Interface mutations in a nanobody designed against YqfC

The target was YqfC from Bacillota, possibly one domain of it, with the sequence: MPSLKNLIGAVVDLPRDLVLNLPRITLVGDLQLVIENHRGIEDFDGSYVRIALERGTLVINGDDLTLRSIHADEIVVDGSIKALLFEEDANDR

The starting nanobody, numbered sequentially along its chain, was: QVQLQESGGGLVQAGGSLRLSCAASGSVGSKYELTWYRQAPGKQREWVATMNPDGLPFYASSVEGRFTLSRDNAKNTVYLQMNSLKPEDTAVYYCNLRQDSVDYWGQGTQVTVSS

Modelled complex:
């Protein structure tokens, strides 16, 4: 049986490490996406954006997509956003 | 309505530099998006860098820190300064100008980086 200290320690450690390594994605309706903690842009045109993540790739499909940035650590995508897909690395399957 | 002319390509040794130009003429407004793509033989077109309508530059991860966009508004020309070139940068480089949801393309300029 796990002790109370083990349960408390596991809960306290886990959320901070995961939050620091995960992307934070915010949508403002279907008009704007903001992503933080990304690994750069892999591909872009007016109908789709590929953004590298710690694991895998975020794919944004839409129309009239434009890149903007307010802060150095974030990417902002404006336009008509129609789909978000998380693609895994093929070798991880 | 808009015509694009790329220039500045050529042959350079690895570690060298080139500056590409994309000169726009015709009905060019003040708000446009200018993007560089590249395509090597037998490969898909790859996004390189974009100057957004507000003049802010964005770069593909593979070129960030080595390539720099700049713009000369008086000449309607966007430049791509390419430093620390590698053989894998070898490709035909194309510029695209998007204005009012219409895309215009240049003919491309060849960049060859020898080892």
């Amino acid at each position: 049986m796990p002790s109370l200290k083990n349960l408390i320690g596991a809960v306290v450690d886990l959320p901070r490490d995961l939050v620091l390594n995960l992307p934070r994605i915010t949508l403002v309706g279907d008009l704007q996406l903001v992503i933080e903690n990304h690994r750069g842009i892999e591909d872009f045109d007016g109908s789709y954006v590929r953004i590298a993540l710690e694991r895998g790739t975020l794919v944004i499909n839409g129309d009239d997509l434009t890149l903007r940035s307010i802060h150095a650590d974030e990417i902002v995508v404006d336009g008509s956003i129609k789909a978000l897909l998380f693609e895994e690395d093929a070798n991880d399957r | 309505q808009v015509q694009l002319q790329e220039s500045g390509g050529g042959l350079v040794q690895a570690g060298g530099s080139l500056r590409l130009s994309c000169a726009a003429s015709g009905s060019v407004g003040s708000k446009y998006e200018l993007t560089w793509y590249r395509q090597a033989p037998g490969k898909q077109r790859e996004w390189v860098a974009t100057m957004n309508p507000d003049g802010l530059p964005f770069y593909a991860s593979s070129v960030e820190g080595r390539f720099t966009l700049s713009r000369d508004n008086a000449k309607n020309t966007v430049y791509l300064q390419m430093n620390s070139l590698k053989p894998e940068d070898t490709a035909v480089y194309y510029c695209n100008l998007r204005q009012d949801s219409v895309d215009y393309w240049g003919q491309g300029t060849q960049v060859t980086v020898s080892s």

The structures and binding effects described here, however plausible, were computed rather than measured.

For the binder mutations Leu56→Ile, Phe58→Leu and Tyr59→Val, all in CDR2, the model expected binding to fall sharply. Phe58 had rested against target Leu67, Arg68 and Ser69, while Leu56 and Tyr59 only grazed target Ser69 and Ile41, respectively. The variant could not be placed reliably on the target. Leucine is hydrophobic but lacks a flat ring, so lost packing was a plausible cause. The starting design remained the running best.

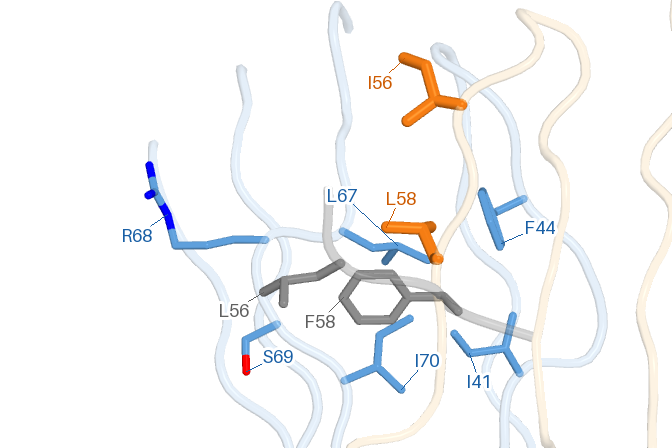
Phe58→Leu and Leu56→Ile near target Ile41, Leu67, Arg68 and Ser69, with old side chains in gray, new ones in orange and target residues in blue. Here and below, any dashes link polar atoms that lie close in one sampled model; a bond that most other predictions lack is treated as absent in the text.

Scoring of Asn52→Thr, Phe58→Tyr and Arg98→Ser placed the variant far below the running best in predicted binding. Asn52 in CDR2 had hydrogen-bonded to the backbone of target Leu67, and Arg98 in CDR3 had formed a salt bridge with target Asp64. No dependable complex emerged, but serine cannot supply that charge, and threonine may not reach that backbone.

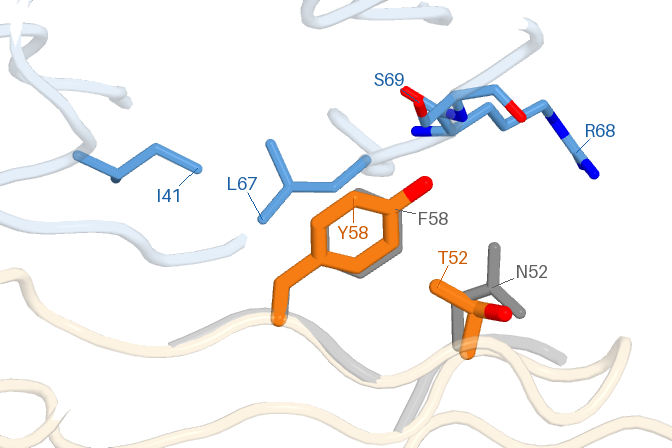
Phe58→Tyr and Asn52→Thr, laid onto the earlier pose near target Leu67, Arg68 and Ser69.

The next variant paired Asp54→Ala with Phe58→Trp, and it hurt predicted binding badly. Asp54 in CDR2 had only brushed target Arg68, whereas Phe58 covered target Leu67 through Ser69. The larger tryptophan ring may not have fitted there, although the new structure was too uncertain to show this.

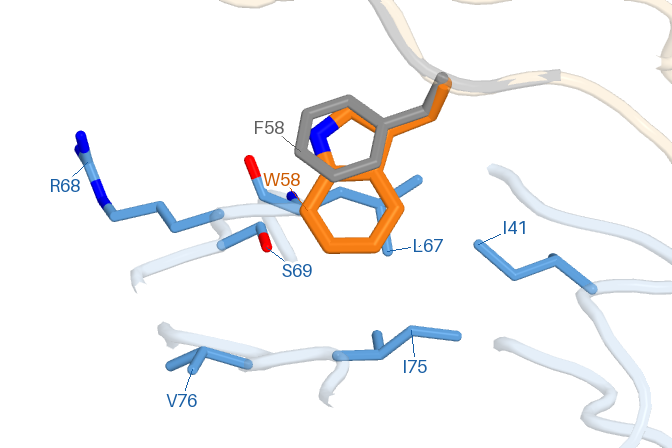
Phe58→Trp, laid onto the earlier pose near target Ile41, Leu67 and Ser69.

The variant with Phe58→Tyr and Arg98→Thr was dropped, with far weaker predicted binding. Threonine removed the charge that had paired with target Asp64, and tyrosine added a hydroxyl to the ring lying against target Leu67. Burying a hydroxyl without a partner is costly, but either mutation could have been responsible.

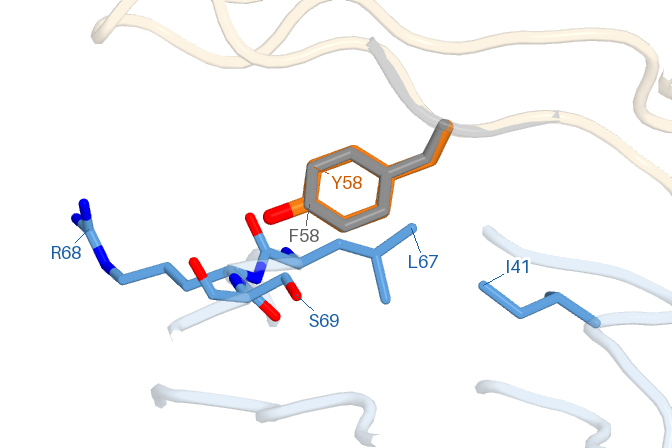
Phe58→Tyr, laid onto the earlier pose near target Ile41 and Leu67.

For Leu56→Met with Phe58→Tyr, binding was expected to fall steeply. Binder Arg98 was retained this time, yet no convincing arrangement was found. Because Leu56 had made only marginal contact with target Ser69, suspicion fell mainly on the tyrosine, though methionine could not be cleared.

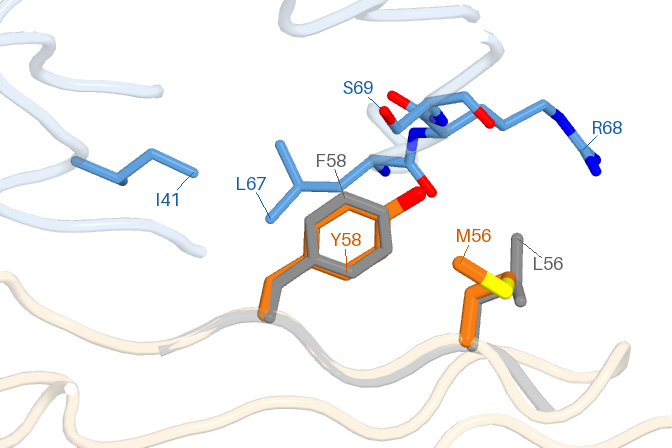
Phe58→Tyr and Leu56→Met, laid onto the earlier pose near target Leu67 and Ser69.

The prediction for Thr35→Ser, Asn52→Asp and Phe58→Gln put the variant far below the running best. Thr35 in CDR1 had lightly touched target Phe44. The new contacts were unresolved, but aspartate lacks the amide hydrogens that Asn52 may have offered to the backbone of target Leu67, and polar glutamine seemed a poor substitute for a packed aromatic ring.

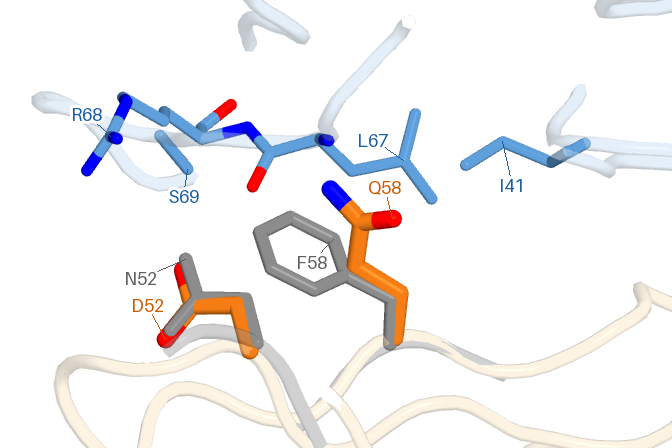
Phe58→Gln and Asn52→Asp, laid onto the earlier pose near target Leu67 and Arg68.

Asn52→Arg, Pro53→Gly and Arg98→Ser came next, and together they greatly weakened modelled binding. Keeping binder Phe58 was therefore not enough. The residues bonding to target Leu67 and Asp64 were both replaced, and the binder's position became uncertain. Pro53 had scarcely contacted target Thr66, but exchanging a rigid proline for glycine may also have loosened CDR2.

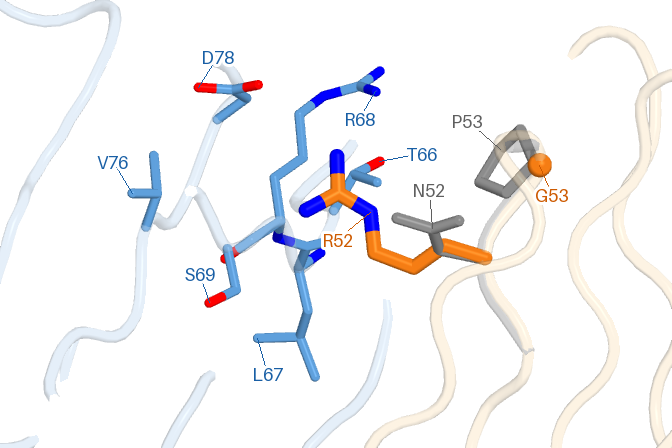
Asn52→Arg and Pro53→Gly, laid onto the earlier pose near target Thr66, Leu67 and Arg68.

The variant with Glu33→Ile, Phe58→Ala and Tyr59→Ala was set aside for weaker predicted binding, a plain loss though smaller than the preceding ones. Glu33 in CDR1 had lain against target Phe44, and the alanines removed rings beside target Leu67 and Ile41. With no trustworthy new pose, the contacts did not explain the milder penalty.

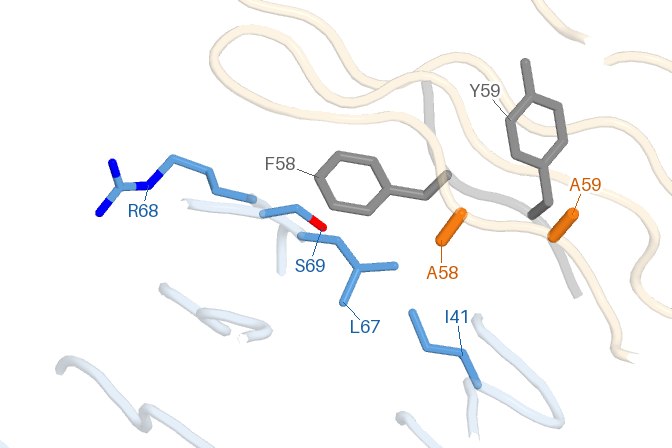
Phe58→Ala and Tyr59→Ala near target Ile41, Leu67, Arg68 and Ser69.

For Thr50→Tyr with Arg98→Tyr, the model expected a large drop in binding. Thr50 in CDR2 had sat against target Phe44, where a much bulkier residue may have lacked room. Tyrosine at binder position 98 also gave up the salt bridge to target Asp64. Neither explanation could be checked in the poorly defined complex.

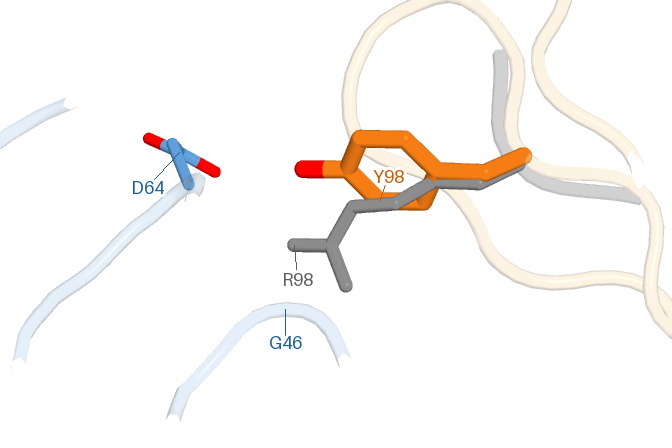
Arg98→Tyr, laid onto the earlier pose near target Gly46 and Asp64.

Scoring of Gly29→Ser with Glu33→Gln placed the variant above the running best in predicted binding. Position 29 in CDR1 made no lasting target contact before or after, and Gln33 leaned on target Phe44 as Glu33 had. The contacts thus left the gain unexplained. One inference was that a neutral amide suited this aromatic patch, flanked by acidic target residues, better than a carboxylate of similar size, although serine might also have steadied the loop. Both mutations were carried forward.

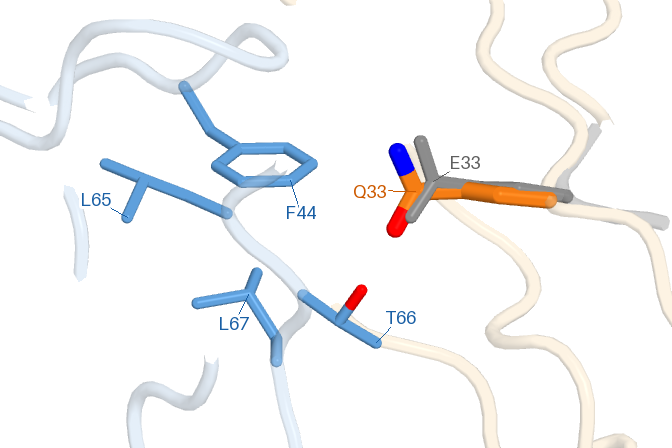
Glu33→Gln near target Phe44, Leu65, Thr66 and Leu67.

The following variant combined Gln33→Glu, Asp54→Glu and Leu56→Ser, and it was predicted to bind much worse. It restored the negative charge beside target Phe44 and lengthened the acid near target Arg68. It also shortened Leu56, which in the running best had settled against target Ser69. No clear binding mode remained, perhaps because of the restored charge and lost packing.

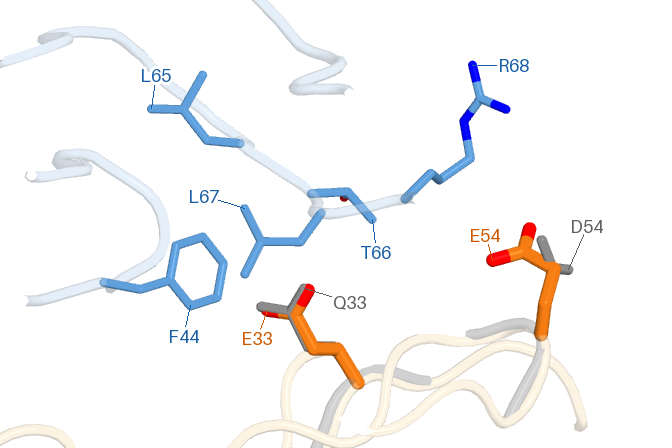
Gln33→Glu and Asp54→Glu, laid onto the earlier pose near target Phe44 and Arg68.

The variant with Thr35→Ile, Leu56→Gln and Pro57→Gly was kept, with stronger predicted binding. Where Thr35 had only skimmed target Phe44, the larger, nonpolar Ile35 packed against it. Gln56 preserved the contact with target Ser69 and added a hydrogen bond to its backbone, which a leucine side chain cannot make. Binder position 57 had no persistent contact in either form, though glycine may have let CDR2 adjust. Their separate contributions were unknown, and all three mutations joined Ser29 and Gln33 in the running best.

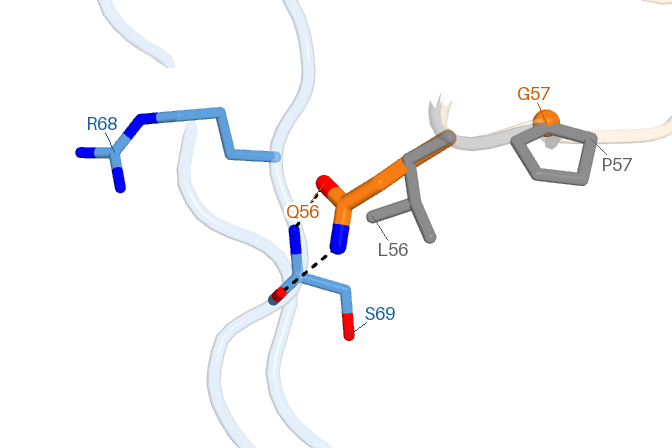
Leu56→Gln and Pro57→Gly near target Arg68 and Ser69.

For Gln33→Tyr, Asn52→Leu and Asp54→Trp, binding was expected to decline sharply. In the updated running best, Gln33 contacted target Phe44 and Thr66 and hydrogen-bonded to the backbone of target Leu65, while Asn52 bonded to that of target Leu67. The variant had no reliable pose, but replacing both amides probably cost these bonds, and tryptophan added bulk near target Arg68.

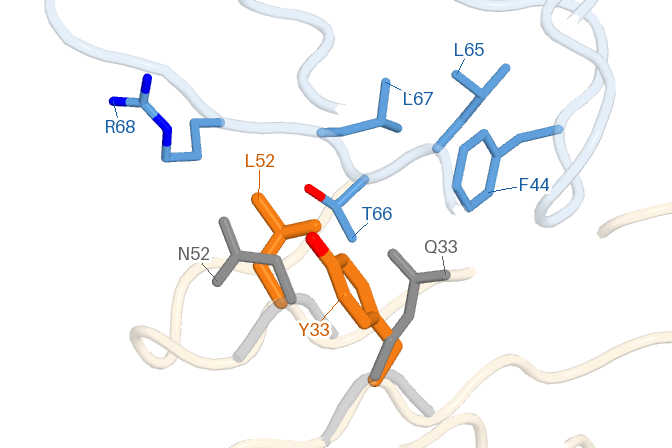
Gln33→Tyr and Asn52→Leu, laid onto the earlier pose near target Phe44, Leu65 and Leu67.

The calculation ranked Gln33→Thr with Phe58→Asn far below the running best. Phe58 had by then extended its contacts to target Ile41 as well as Leu67, Arg68 and Ser69, a surface that a small polar asparagine was unlikely to cover. Threonine was probably too short to reach the backbone of target Leu65, although the new geometry was unresolved.

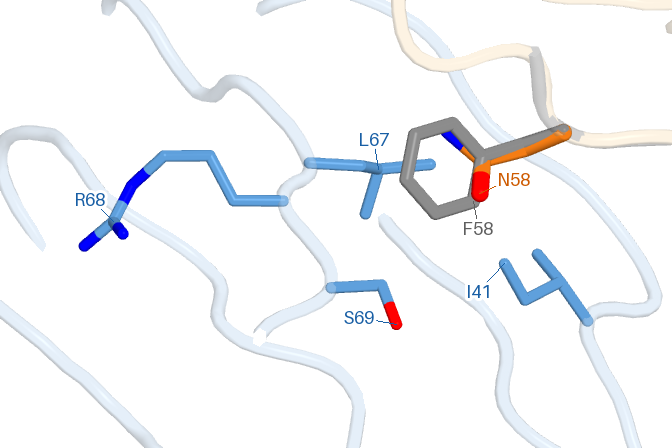
Phe58→Asn, laid onto the earlier pose near target Ile41 and Leu67.

Another variant carried Gln56→Arg, Phe58→His and Tyr59→Gly, and it severely reduced predicted binding. It replaced the amide bonded to target Ser69, put a smaller, more polar ring at binder position 58, and removed a side chain that had grazed target Ile41. Any of these could have contributed, and the model offered no firm placement.

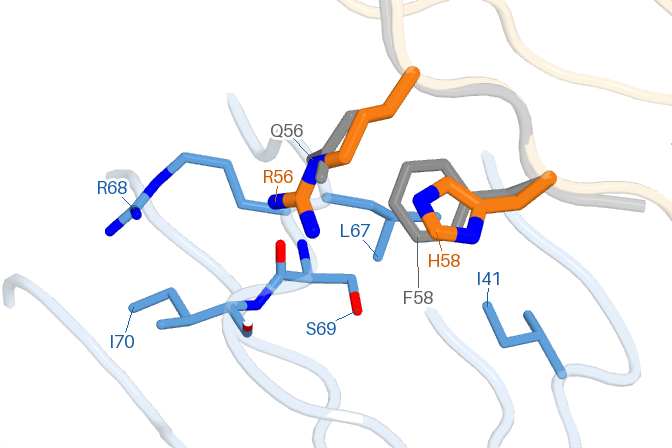
Phe58→His and Gln56→Arg, laid onto the earlier pose near target Ile41, Leu67 and Ser69.

The variant with Ile35→Phe, Asn52→Leu and Phe58→Trp was discarded, its computed binding far weaker. Its structure was doubtful, but the larger rings may have crowded the existing packing against target Phe44 and Leu67, and leucine had no polar group to replace the Asn52 hydrogen bond. Added hydrophobic bulk was evidently not sufficient.

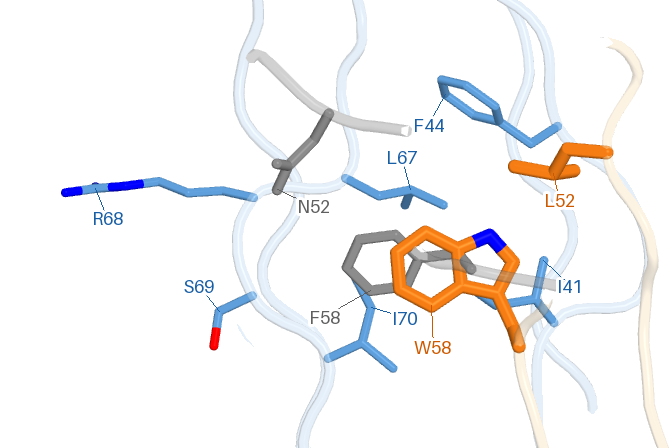
Phe58→Trp and Asn52→Leu near target Ile41, Phe44, Leu67 and Ser69.

For Asp54→Thr with Phe58→Ser, the model expected a steep loss of binding. No credible complex was obtained. Since Asp54 had only a glancing contact with target Arg68, the likelier cause was removal of the ring that covered target Ile41 and Leu67.

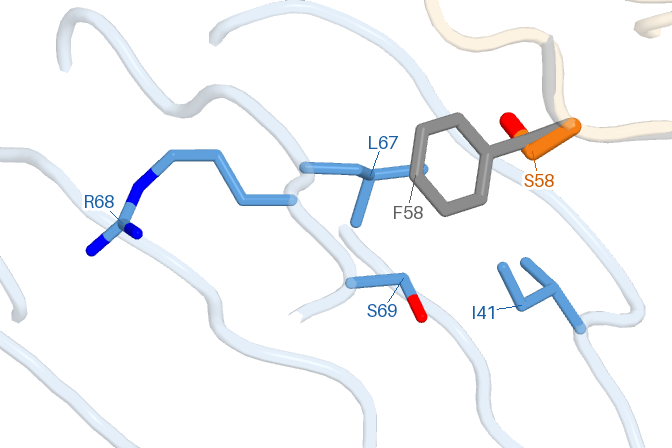
Phe58→Ser, laid onto the earlier pose near target Ile41 and Leu67.

Scoring of Gln33→Glu, Ile35→Thr and Gln56→Ala put predicted binding far below the running best. Two starting residues returned beside target Phe44, and alanine removed the amide at target Ser69. The new contacts could not be established, but the loss supported the view that these binder positions had collectively contributed to the earlier gains.

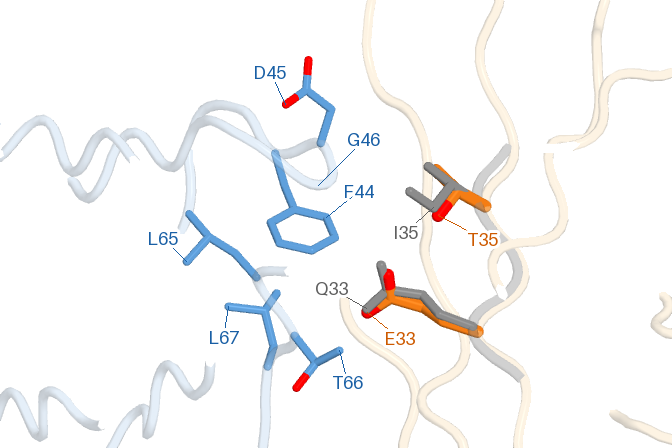
Gln33→Glu and Ile35→Thr, laid onto the earlier pose near target Phe44, Leu65 and Thr66.

Leu34→Met, Asp54→Glu and Asp100→Asn were tried together and left predicted binding about the same. Position 34 in CDR1 and position 100 in CDR3 had no stable target contact before or after, and Glu54 brushed target Arg68 as Asp54 had. This suggested that the earlier loss involving Asp54→Glu came from its companion mutations. The running best was unchanged.

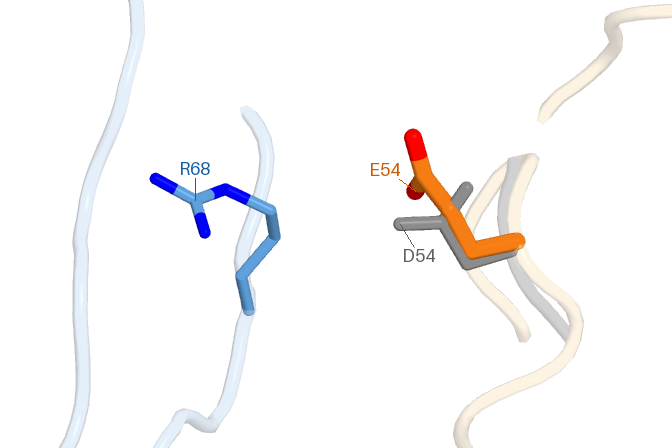
Asp54→Glu beside target Arg68.

The best design overall carried Gly29→Ser, Glu33→Gln, Thr35→Ile, Leu56→Gln and Pro57→Gly. It was predicted to bind far better than the starting nanobody, with moderate confidence in its modelled interface.

Its sequence was: QVQLQESGGGLVQAGGSLRLSCAASGSVSSKYQLIWYRQAPGKQREWVATMNPDGQGFYASSVEGRFTLSRDNAKNTVYLQMNSLKPEDTAVYYCNLRQDSVDYWGQGTQVTVSS

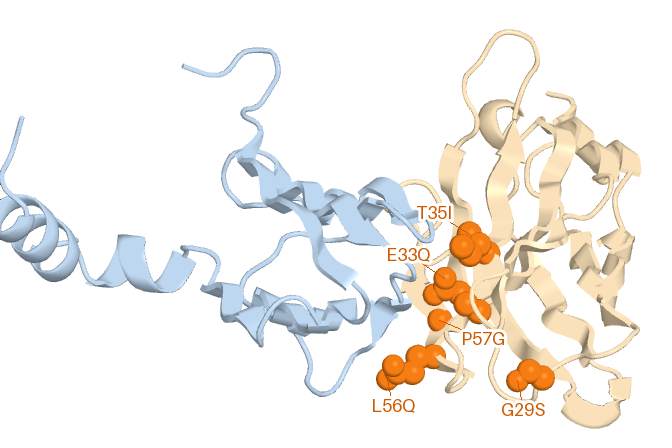
The final complex, with the target in pale blue, the binder in pale orange and side chains that differ from the start as orange spheres.

Overall, the predictions favored a binder that covered target Phe44, Ile41 and Leu67 with well-fitted side chains and offered neutral amides to the nearby backbone. Around target Phe44, this meant glutamine at binder position 33, a medium-sized hydrophobic isoleucine at 35 and a small threonine at 50, with framework Trp47, which was never varied, spanning target Ile41 through Phe44. Binder Gln33, Asn52 and Gln56 hydrogen-bonded to the backbone of target Leu65, Leu67 and Ser69, respectively. Binder Phe58 supplied a plain aromatic ring over target Ile41 and Leu67 through Ser69, while binder Arg98 and Ser101 met target Asp64 with a positive charge and a hydrogen bond.

The predictions argued against a negative charge at binder position 33, large rings at 35 or 50, and loss of the amides along the target backbone. Every variant that replaced binder Phe58, Asn52 or Arg98 fared worse, even with similar side chains, whereas conservative changes at 34, 54 and 100 were tolerated. Because no mutation was tested alone, each of these preferences remained an inference from combinations.